# Designing a minibinder for FliT

The target is the flagellar protein FliT from Cerasibacillus.

Target sequence: MQAVQVVYELTLDMLHLLQKRQHIERHDVIEQLTHFIEEREQVLRKLSPPYSQDELKIGQKIISLNKLIEQEMYALFTELKQDMKQTKRQRKSTHSYVNPYRSVQTNDGMFMDQKK

Starting binder: EEEEEEEEEEEDILEKLFEFIEIFFFVSNDDDNSVEKQFKKEKKRKLLMRLIKFLESIFKKLEEEEKEEEDDDDDEDDSDDDDFFSK

The two are predicted to dock like this:
């Protein structure tokens, strides 16, 4: 059946998008990834048991690729989280204005080390 | 004062949302390799993408607000339009 092959090809496209995401605006990555997921869901509805040996073989490849995709989606989420935290810190700093050299200000030198 | 407390509450809610996403979508490892279970996971991925999209929209608003605060000092050529209401 061709449906499982379509899912596999969509899965490859998703992984390739995620692996090159640093060259694409994040909102575009999110939009394209959402589109791929919706397309995969529609095609997955065409699959039903019992599955042929060929479908099972391709299905295993899809499952393996999905694990890689999950890792990349986690990285995407983590990058967004870090950016949001960084922006909030910059807003706080701008309001205060008393922290111009956060990483270079080493008058006490050892404060950030913390003894524990 | 009230503004500072409101910002702290927003940070707490956002941090809890980050933790929820991480735990609900990323912590569970599942040996279930069936195609049927992959369909259920696909619905979960759709939900995750909606949450990530929501977070990205919040980030864009935070970014936009940061630029507006910097522009107050700038008095760009648009200063003839007097974007002064923020002062």
């Amino acid at each position: 059946m061709q449906a499982v092959q379509v899912v596999y090809e969509l899965t490859l496209d998703m992984l390739h998008l995620l692996q090159k995401r640093q060259h694409i605006e994040r909102h575009d990555v999110i939009e394209q990834l959402t589109h791929f997921i919706e397309e995969r869901e529609q095609v997955l509805r065409k699959l039903s048991p019992p599955y042929s040996q060929d479908e099972l073989k391709i299905g295993q490849k899809i499952i393996s690729l999905n694990k890689l995709i999950e890792q990349e989606m986690y990285a995407l989420f983590t990058e967004l989280k870090q950016d949001m935290k960084q922006t909030k810190r910059q807003r706080k700093s701008t309001h205060s204005y008393v922290n111009p050299y956060r990483s270079v200000q080493t008058n006490d030198g050892m404060f950030m080390d913390q003894k524990k | 004062e009230e503004e500072e407390e409101e910002e702290e509450e927003e940070e707490d809610i956002l941090e809890k949302l980050f933790e929820f996403i991480e735990i609900f979508f990323f912590v569970s490892n599942d040996d279930d390799n069936s195609v049927e279970k992959q369909f259920k996971k696909e619905k979960k991925r759709k939900l995750l993408m909606r949450l990530i999209k929501f977070l990205e929209s919040i980030f864009k608003k935070l970014e936009e607000e940061e630029k507006e605060e910097e522009d107050d000092d700038d008095d760009e050529d648009d200063s003839d339009d007097d974007d002064f209401f923020s002062k």

All structures and binding effects described here are predicted by computation, and none has been measured.

## The binder's second helix

Is R45M in the binder likely to harm binding? No, it is likely neutral, so the starting design remains the baseline. Binder R45 lies against target I37 and N66, close to the like charge of target R40. Methionine removes that repulsion and trades N66 for target M73, while binder K41 gains a salt bridge to target E70. Gains and losses seem to balance.

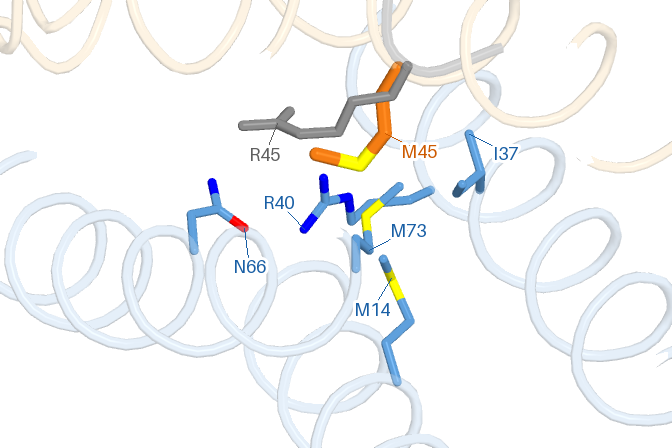
R45M near target I37, R40, N66 and M73, with the old side chain gray, the new one orange and target residues blue. Throughout, dashed lines are the polar contacts of just the one model drawn; some don't hold up in repeat predictions, and the text doesn't count them.

Does binding survive E42I, R45H and E56M intact? No, it is predicted to weaken. Binder H45 gains a hydrogen bond to target R40, but the replaced glutamates take with them the salt bridges to target R40 and R26. Losing these charge pairs is a plausible cause, though no substitution is isolated here.

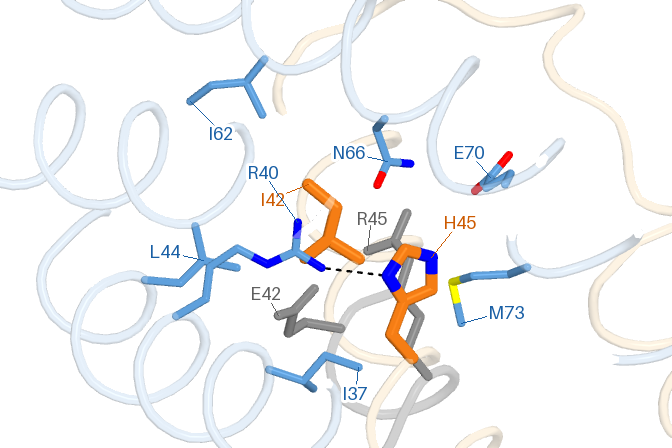
E42I and R45H beside target I37, R40, L44, N66 and M73.

Would ordering the mutant with E36Q, R45A and F59L give you a better binder? No, the prediction is a far worse one. In the baseline, binder E36 grazes target P49 and Y51, binder R45 meets target I37 and N66, and binder F59 covers target L80, D83 and M84. Smaller side chains may remove useful packing, but the mutant cannot be placed reliably, so its contacts are unknown.

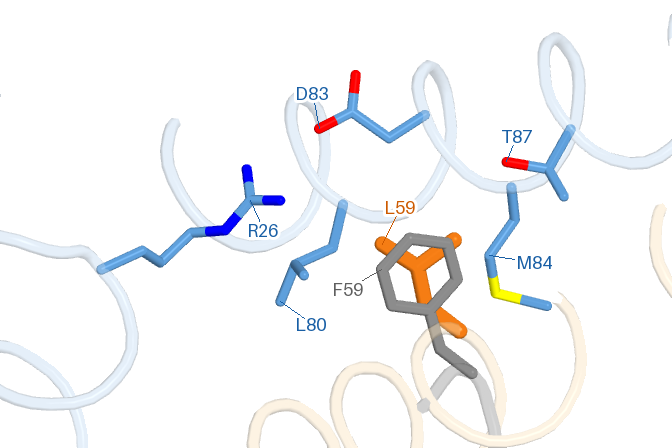
F59L near target L80, D83 and M84.

## The first helix and its neighbours

Is L14Q likely to harm binding? No, it is likely beneficial, and this mutant becomes the baseline. Leucine rests on target M84 and K88, whereas glutamine's amide forms a hydrogen bond to K88. Further along, binder F25 takes over from F26 against target M73, Y74 and F77. The benefit could come from the polar contact, the changed aromatic packing or both.

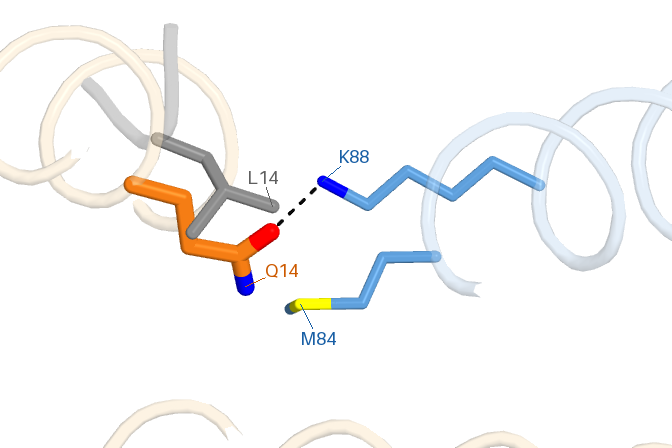
L14Q beside target M84 and K88.

Does binding survive N29F, E42N and E66I intact? No, predicted binding falls sharply. Beforehand, binder N29 has no stable partner, E66 touches target Q90, and E42 pairs with target R40 amid target I37, E41 and L44. Losing that well-surrounded charge is the natural suspect, but the combined substitutions and an uncertain pose leave the cause open.

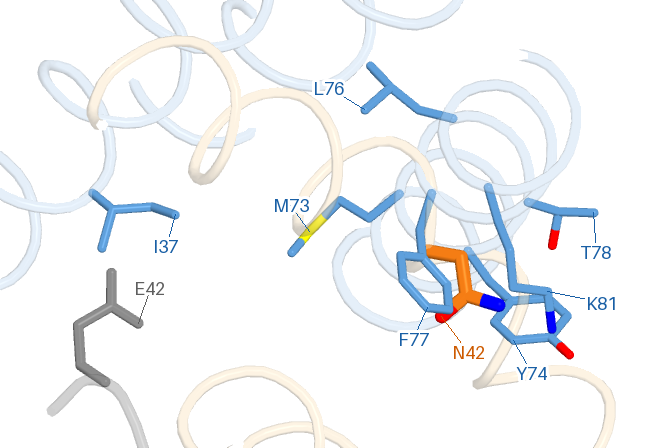
E42N, with the mutant laid onto the earlier design's pose and target I37, M73, Y74 and F77 drawn.

Would ordering V27E give you a better binder? No, a worse one is predicted. Neither side chain holds a contact with the target, so direct contacts do not explain this. The effect may be indirect, since binder F25 leaves target M73, Y74 and F77, and binder F26 recovers only part of that patch.

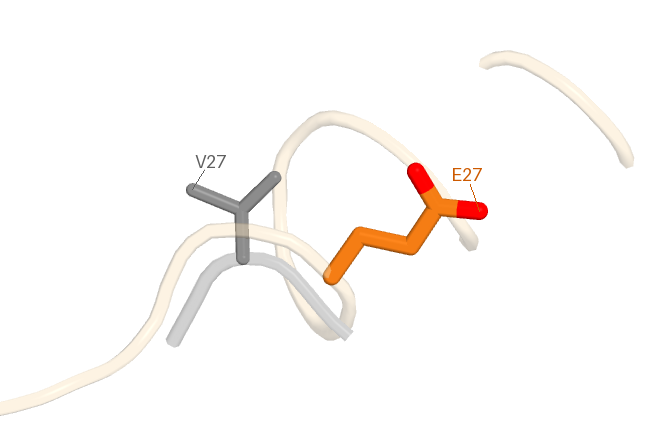
V27E, with the old binder laid onto the new pose and no target residue near enough to draw.

## Around target R26, L80 and M84

Are Q38I, E56N and D73L together likely to harm binding? Yes, they are likely very harmful. Binder I38 adds packing on target L44 and I62, and position 73 stays free of stable contacts. Binder N56 keeps target I30 and L80 but loses H27 and the R26 salt bridge. That loss may matter most, although the pose also shifts.

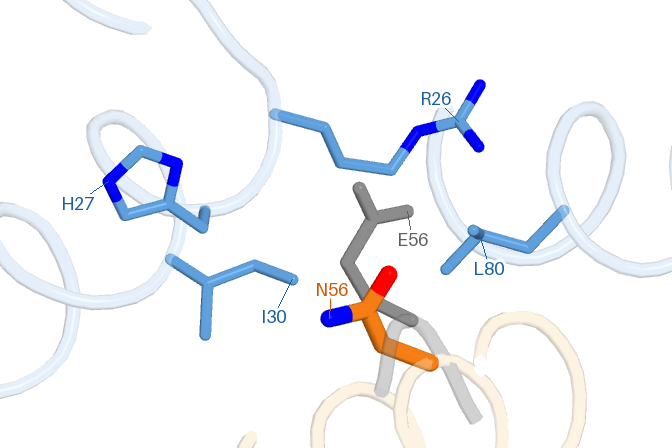
E56N among target R26, H27, I30 and L80.

Does binding survive E56L alone? No, it is predicted to weaken greatly. Glutamate pairs with target R26 and fits against target H27, I30 and L80. Leucine retains only I30, and binder Q14 also loses its hydrogen bond to target K88. This single substitution suggests that position 56 needs a negative charge that can reach the arginine.

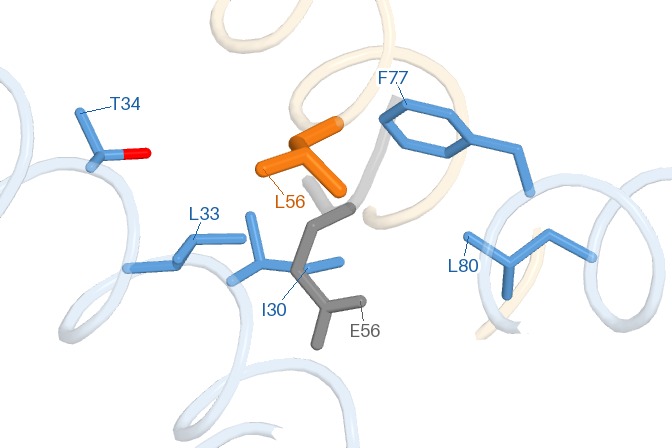
E56L, with the old binder laid onto the new pose, near target I30, L33 and L80.

Would ordering F59Y give you a better binder? No, an equivalent one is expected, and the baseline stays. Both rings lie on target L80, D83 and M84. The ring appears to do the work, with the added hydroxyl simply tolerated.

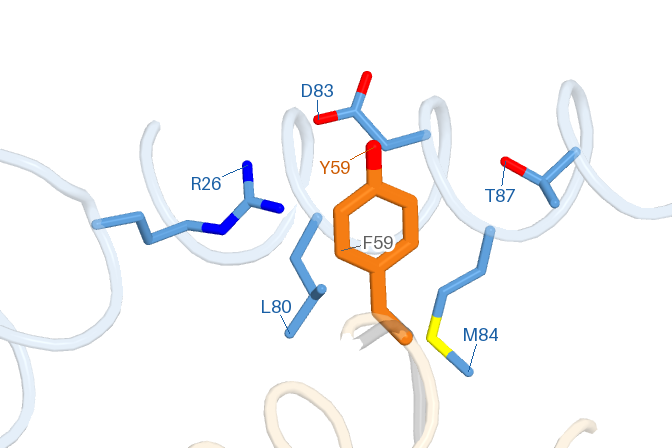
F59Y against target L80, D83 and M84.

Are E22A, L55F and L62N likely to harm binding? Yes, the combination is likely harmful. Alanine gives up binder E22's hydrogen bond to target Y74 and salt bridge to target K81, and binder N62 largely withdraws from target K88 and R91. Binder F55 adds target L80 to its M84 contact, while binder F26 replaces F25 at the interface. The extra packing apparently cannot offset the losses.

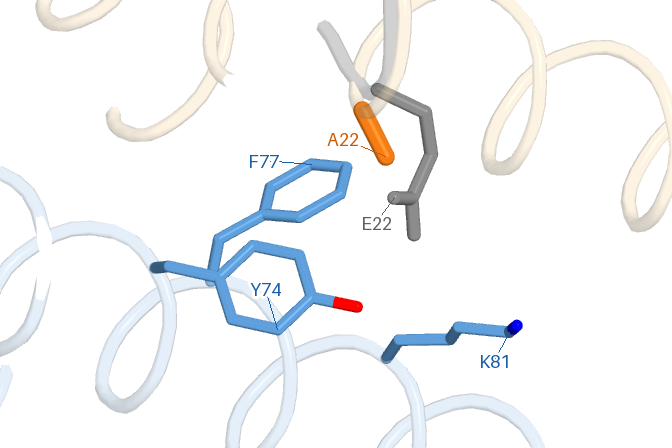
E22A beside target Y74, F77 and K81.

## The ends and middle of the second helix

Does binding survive E69A intact? Yes, it is predicted to hold steady, leaving the baseline unchanged. Alanine drops the hydrogen bond to target H95, which suggests that this peripheral contact contributes little.

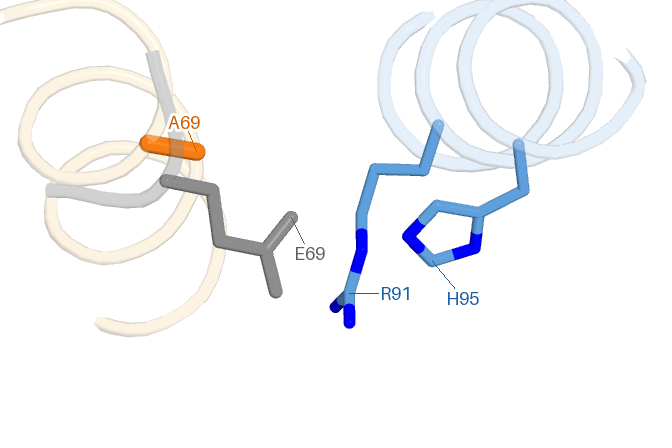
E69A near target R91 and H95.

Would ordering the mutant with K41Y, E42N and E66K give you a better binder? No, a much worse one is predicted. In the baseline, binder K41 has no lasting contact, E42 pairs with target R40, and E66 touches target Q90. No dependable pose emerges for the mutant. It shares E42N with an earlier large loss, but both mutants also alter position 66, so the blame cannot be assigned.

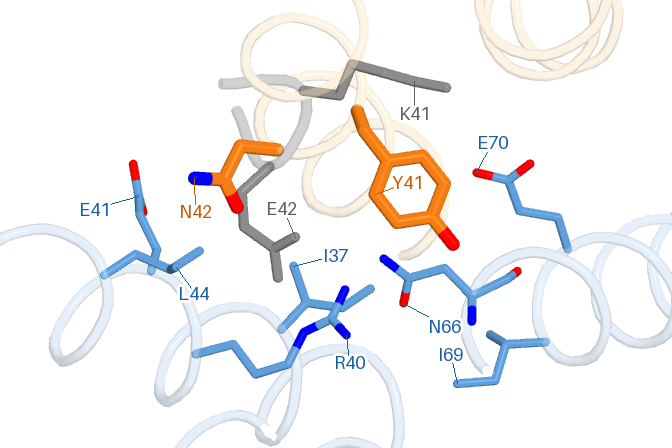
E42N and K41Y, with the mutant laid onto the earlier design's pose, near target R40, L44, N66 and E70.

Are S28L, V35M and L48I likely to harm binding? No, they are likely beneficial, and all three join L14Q in the baseline. Binder L28 leans on target E70, which serine only brushed. Binder M35 keeps target Y51, G59 and I63 but lets go of L56 and Q60, and binder I48 stays on target M73. Binder R45 also moves from target I37 to N66. A better nonpolar fit is plausible, but the credit belongs to the set.

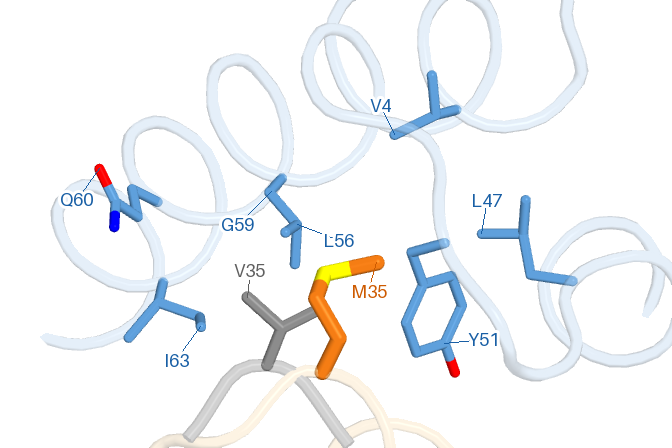
V35M among target Y51, L56, G59, Q60 and I63.

Does binding survive Q38I, E42N and R45M intact? No, modelled binding weakens. Binder I38 and M45 spread over more nonpolar surface, but give up a hydrogen bond to target N66 and a salt bridge to target E70, respectively. Binder N42 hydrogen-bonds to target R40 and the backbone of target I37 in place of its salt bridge, and the pose shifts. Broader packing seems a poor exchange for these polar pairings.

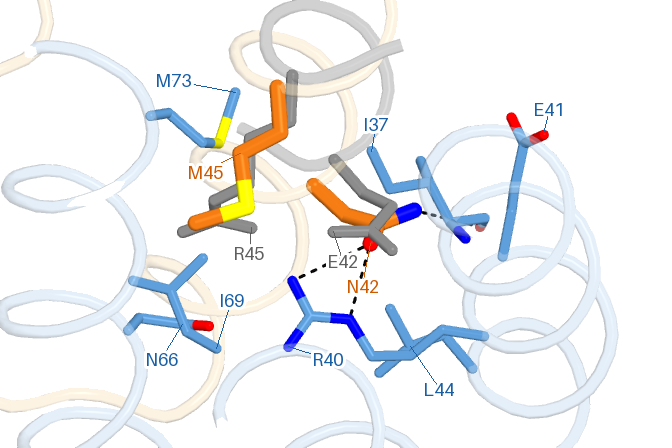
R45M and E42N near target I37, R40, N66, I69 and M73.

## The rim near target K85 and R91

Would ordering E65N give you a better binder? No, the prediction is an equivalent one, so it is not kept. The salt bridge to target R91 fades to a glancing contact. A charge pair at the rim may be worth little because water competes for both partners.

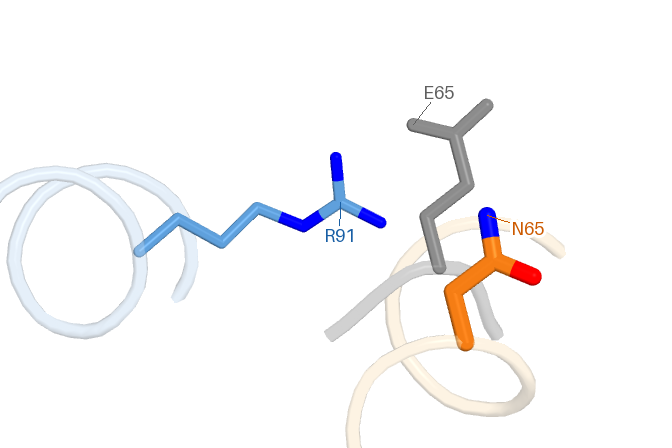
E65N beside target R91.

Is E15D likely to harm binding? No, it is likely neutral, and the baseline keeps E15. Aspartate has the same charge on a shorter side chain and loses the salt bridge to target K85. This pair also appears dispensable.

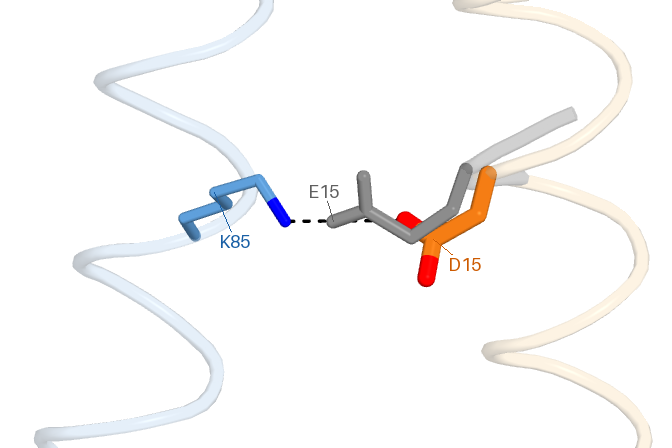
E15D beside target K85.

Does binding survive F39Y, F59Y and L62G intact? Yes, it is predicted to stay level, so the baseline stands. Each tyrosine keeps its predecessor's partners: target E41, L44 and R45 for position 39, and target L80, D83 and M84 for position 59. Glycine loses target K88, and binder E65 parts from target R91, again suggesting a tolerant rim.

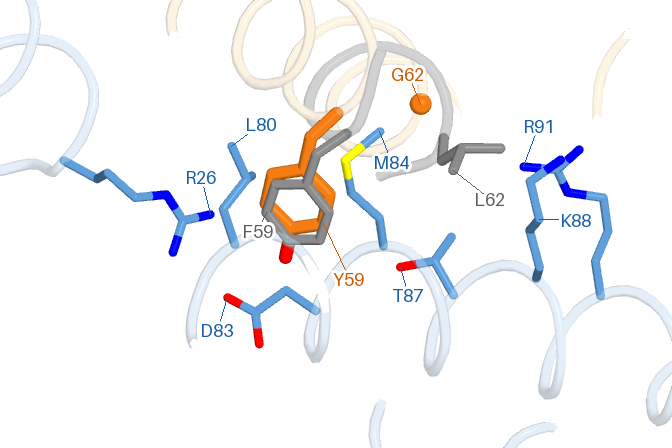
F59Y and L62G near target L80, D83, M84, K88 and R91.

## Around target L44, P49 and E70

Would ordering the mutant with E36M, F39M and L62F give you a better binder? No, a comparable one is expected, and it is not carried forward. Binder M36 keeps target P49 but loses Y51, binder M39 preserves the ring's contacts, and binder F62 trades target K88 for T87 and R91. These sites seem to accept varied shapes.

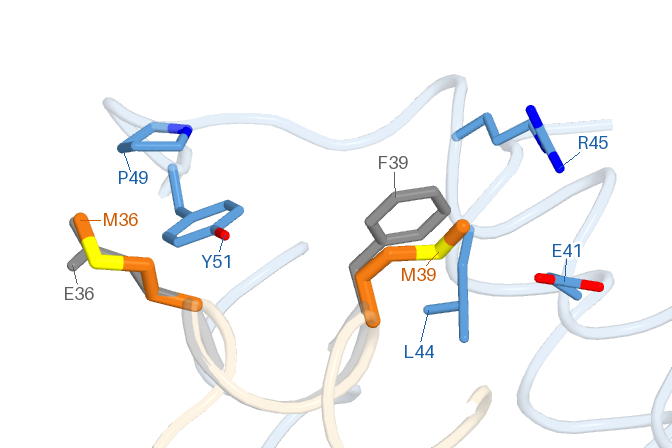
F39M and E36M beside target E41, L44, R45, P49 and Y51.

Is R45L in the binder likely to harm binding? Yes, it is likely harmful. Leucine settles on target I37 and M73, giving up target N66 and the salt bridge to target E70, which binder K41 takes over. R45M was neutral in the starting design, where arginine lacked that bridge. The arginine may have become more useful since then, or flexible methionine may fit better than branched leucine.

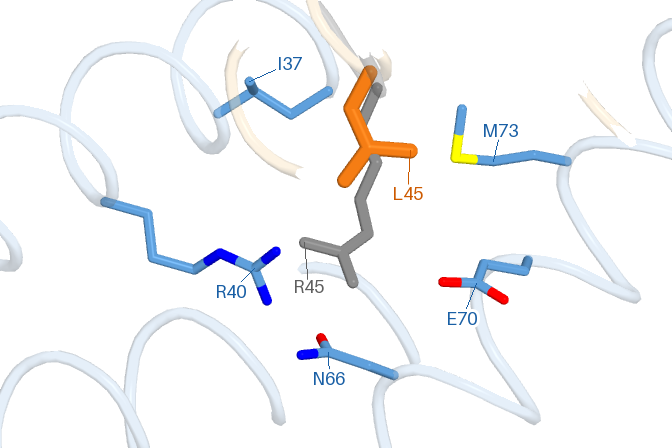
R45L among target I37, R40, N66, E70 and M73.

## The whole interface

The best design carries L14Q, S28L, V35M and L48I. It is predicted to bind far better than the start, with a confidently modelled interface.

Final binder: EEEEEEEEEEEDIQEKLFEFIEIFFFVLNDDDNSMEKQFKKEKKRKLIMRLIKFLESIFKKLEEEEKEEEDDDDDEDDSDDDDFFSK

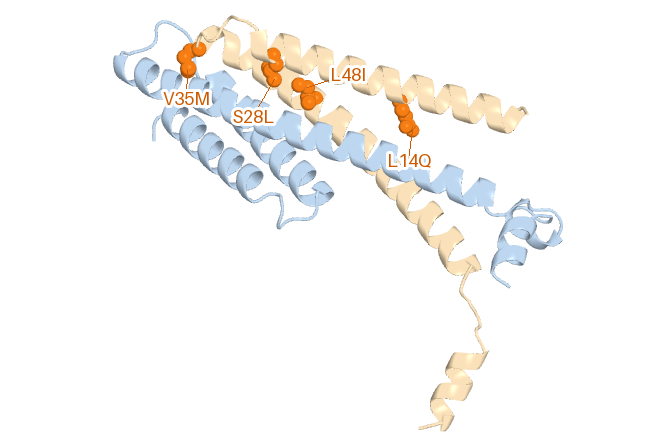
The final complex, with the target pale blue, the binder pale orange and side chains that differ from the start as orange spheres.

The predictions favor a nonpolar core flanked by matched charges. Binder F18, I21 and F25 gather around target F77, binder I48, M49 and I52 span target I30 and M73, and binder L55 and F59 cover target L80 and M84. Several of these were never varied, so their importance is inferred from contacts. Position 59 accepts phenylalanine or tyrosine. Glutamine is favored at 14, as is the combination of L28, M35 and I48.

Among the charges, the clearest preference is for binder E56 opposite target R26. Binder R45 is favored over leucine once it pairs with target E70. Combined mutants also support keeping binder E42 against target R40 and, more tentatively, binder E22 against target Y74 and K81.

Binder positions 15, 39, 62, 65 and 69 appear more forgiving. The predictions argue against exchanging the main salt bridges for extra hydrophobic packing, and against glutamate at binder position 27, even though that position has no steady partner on the target.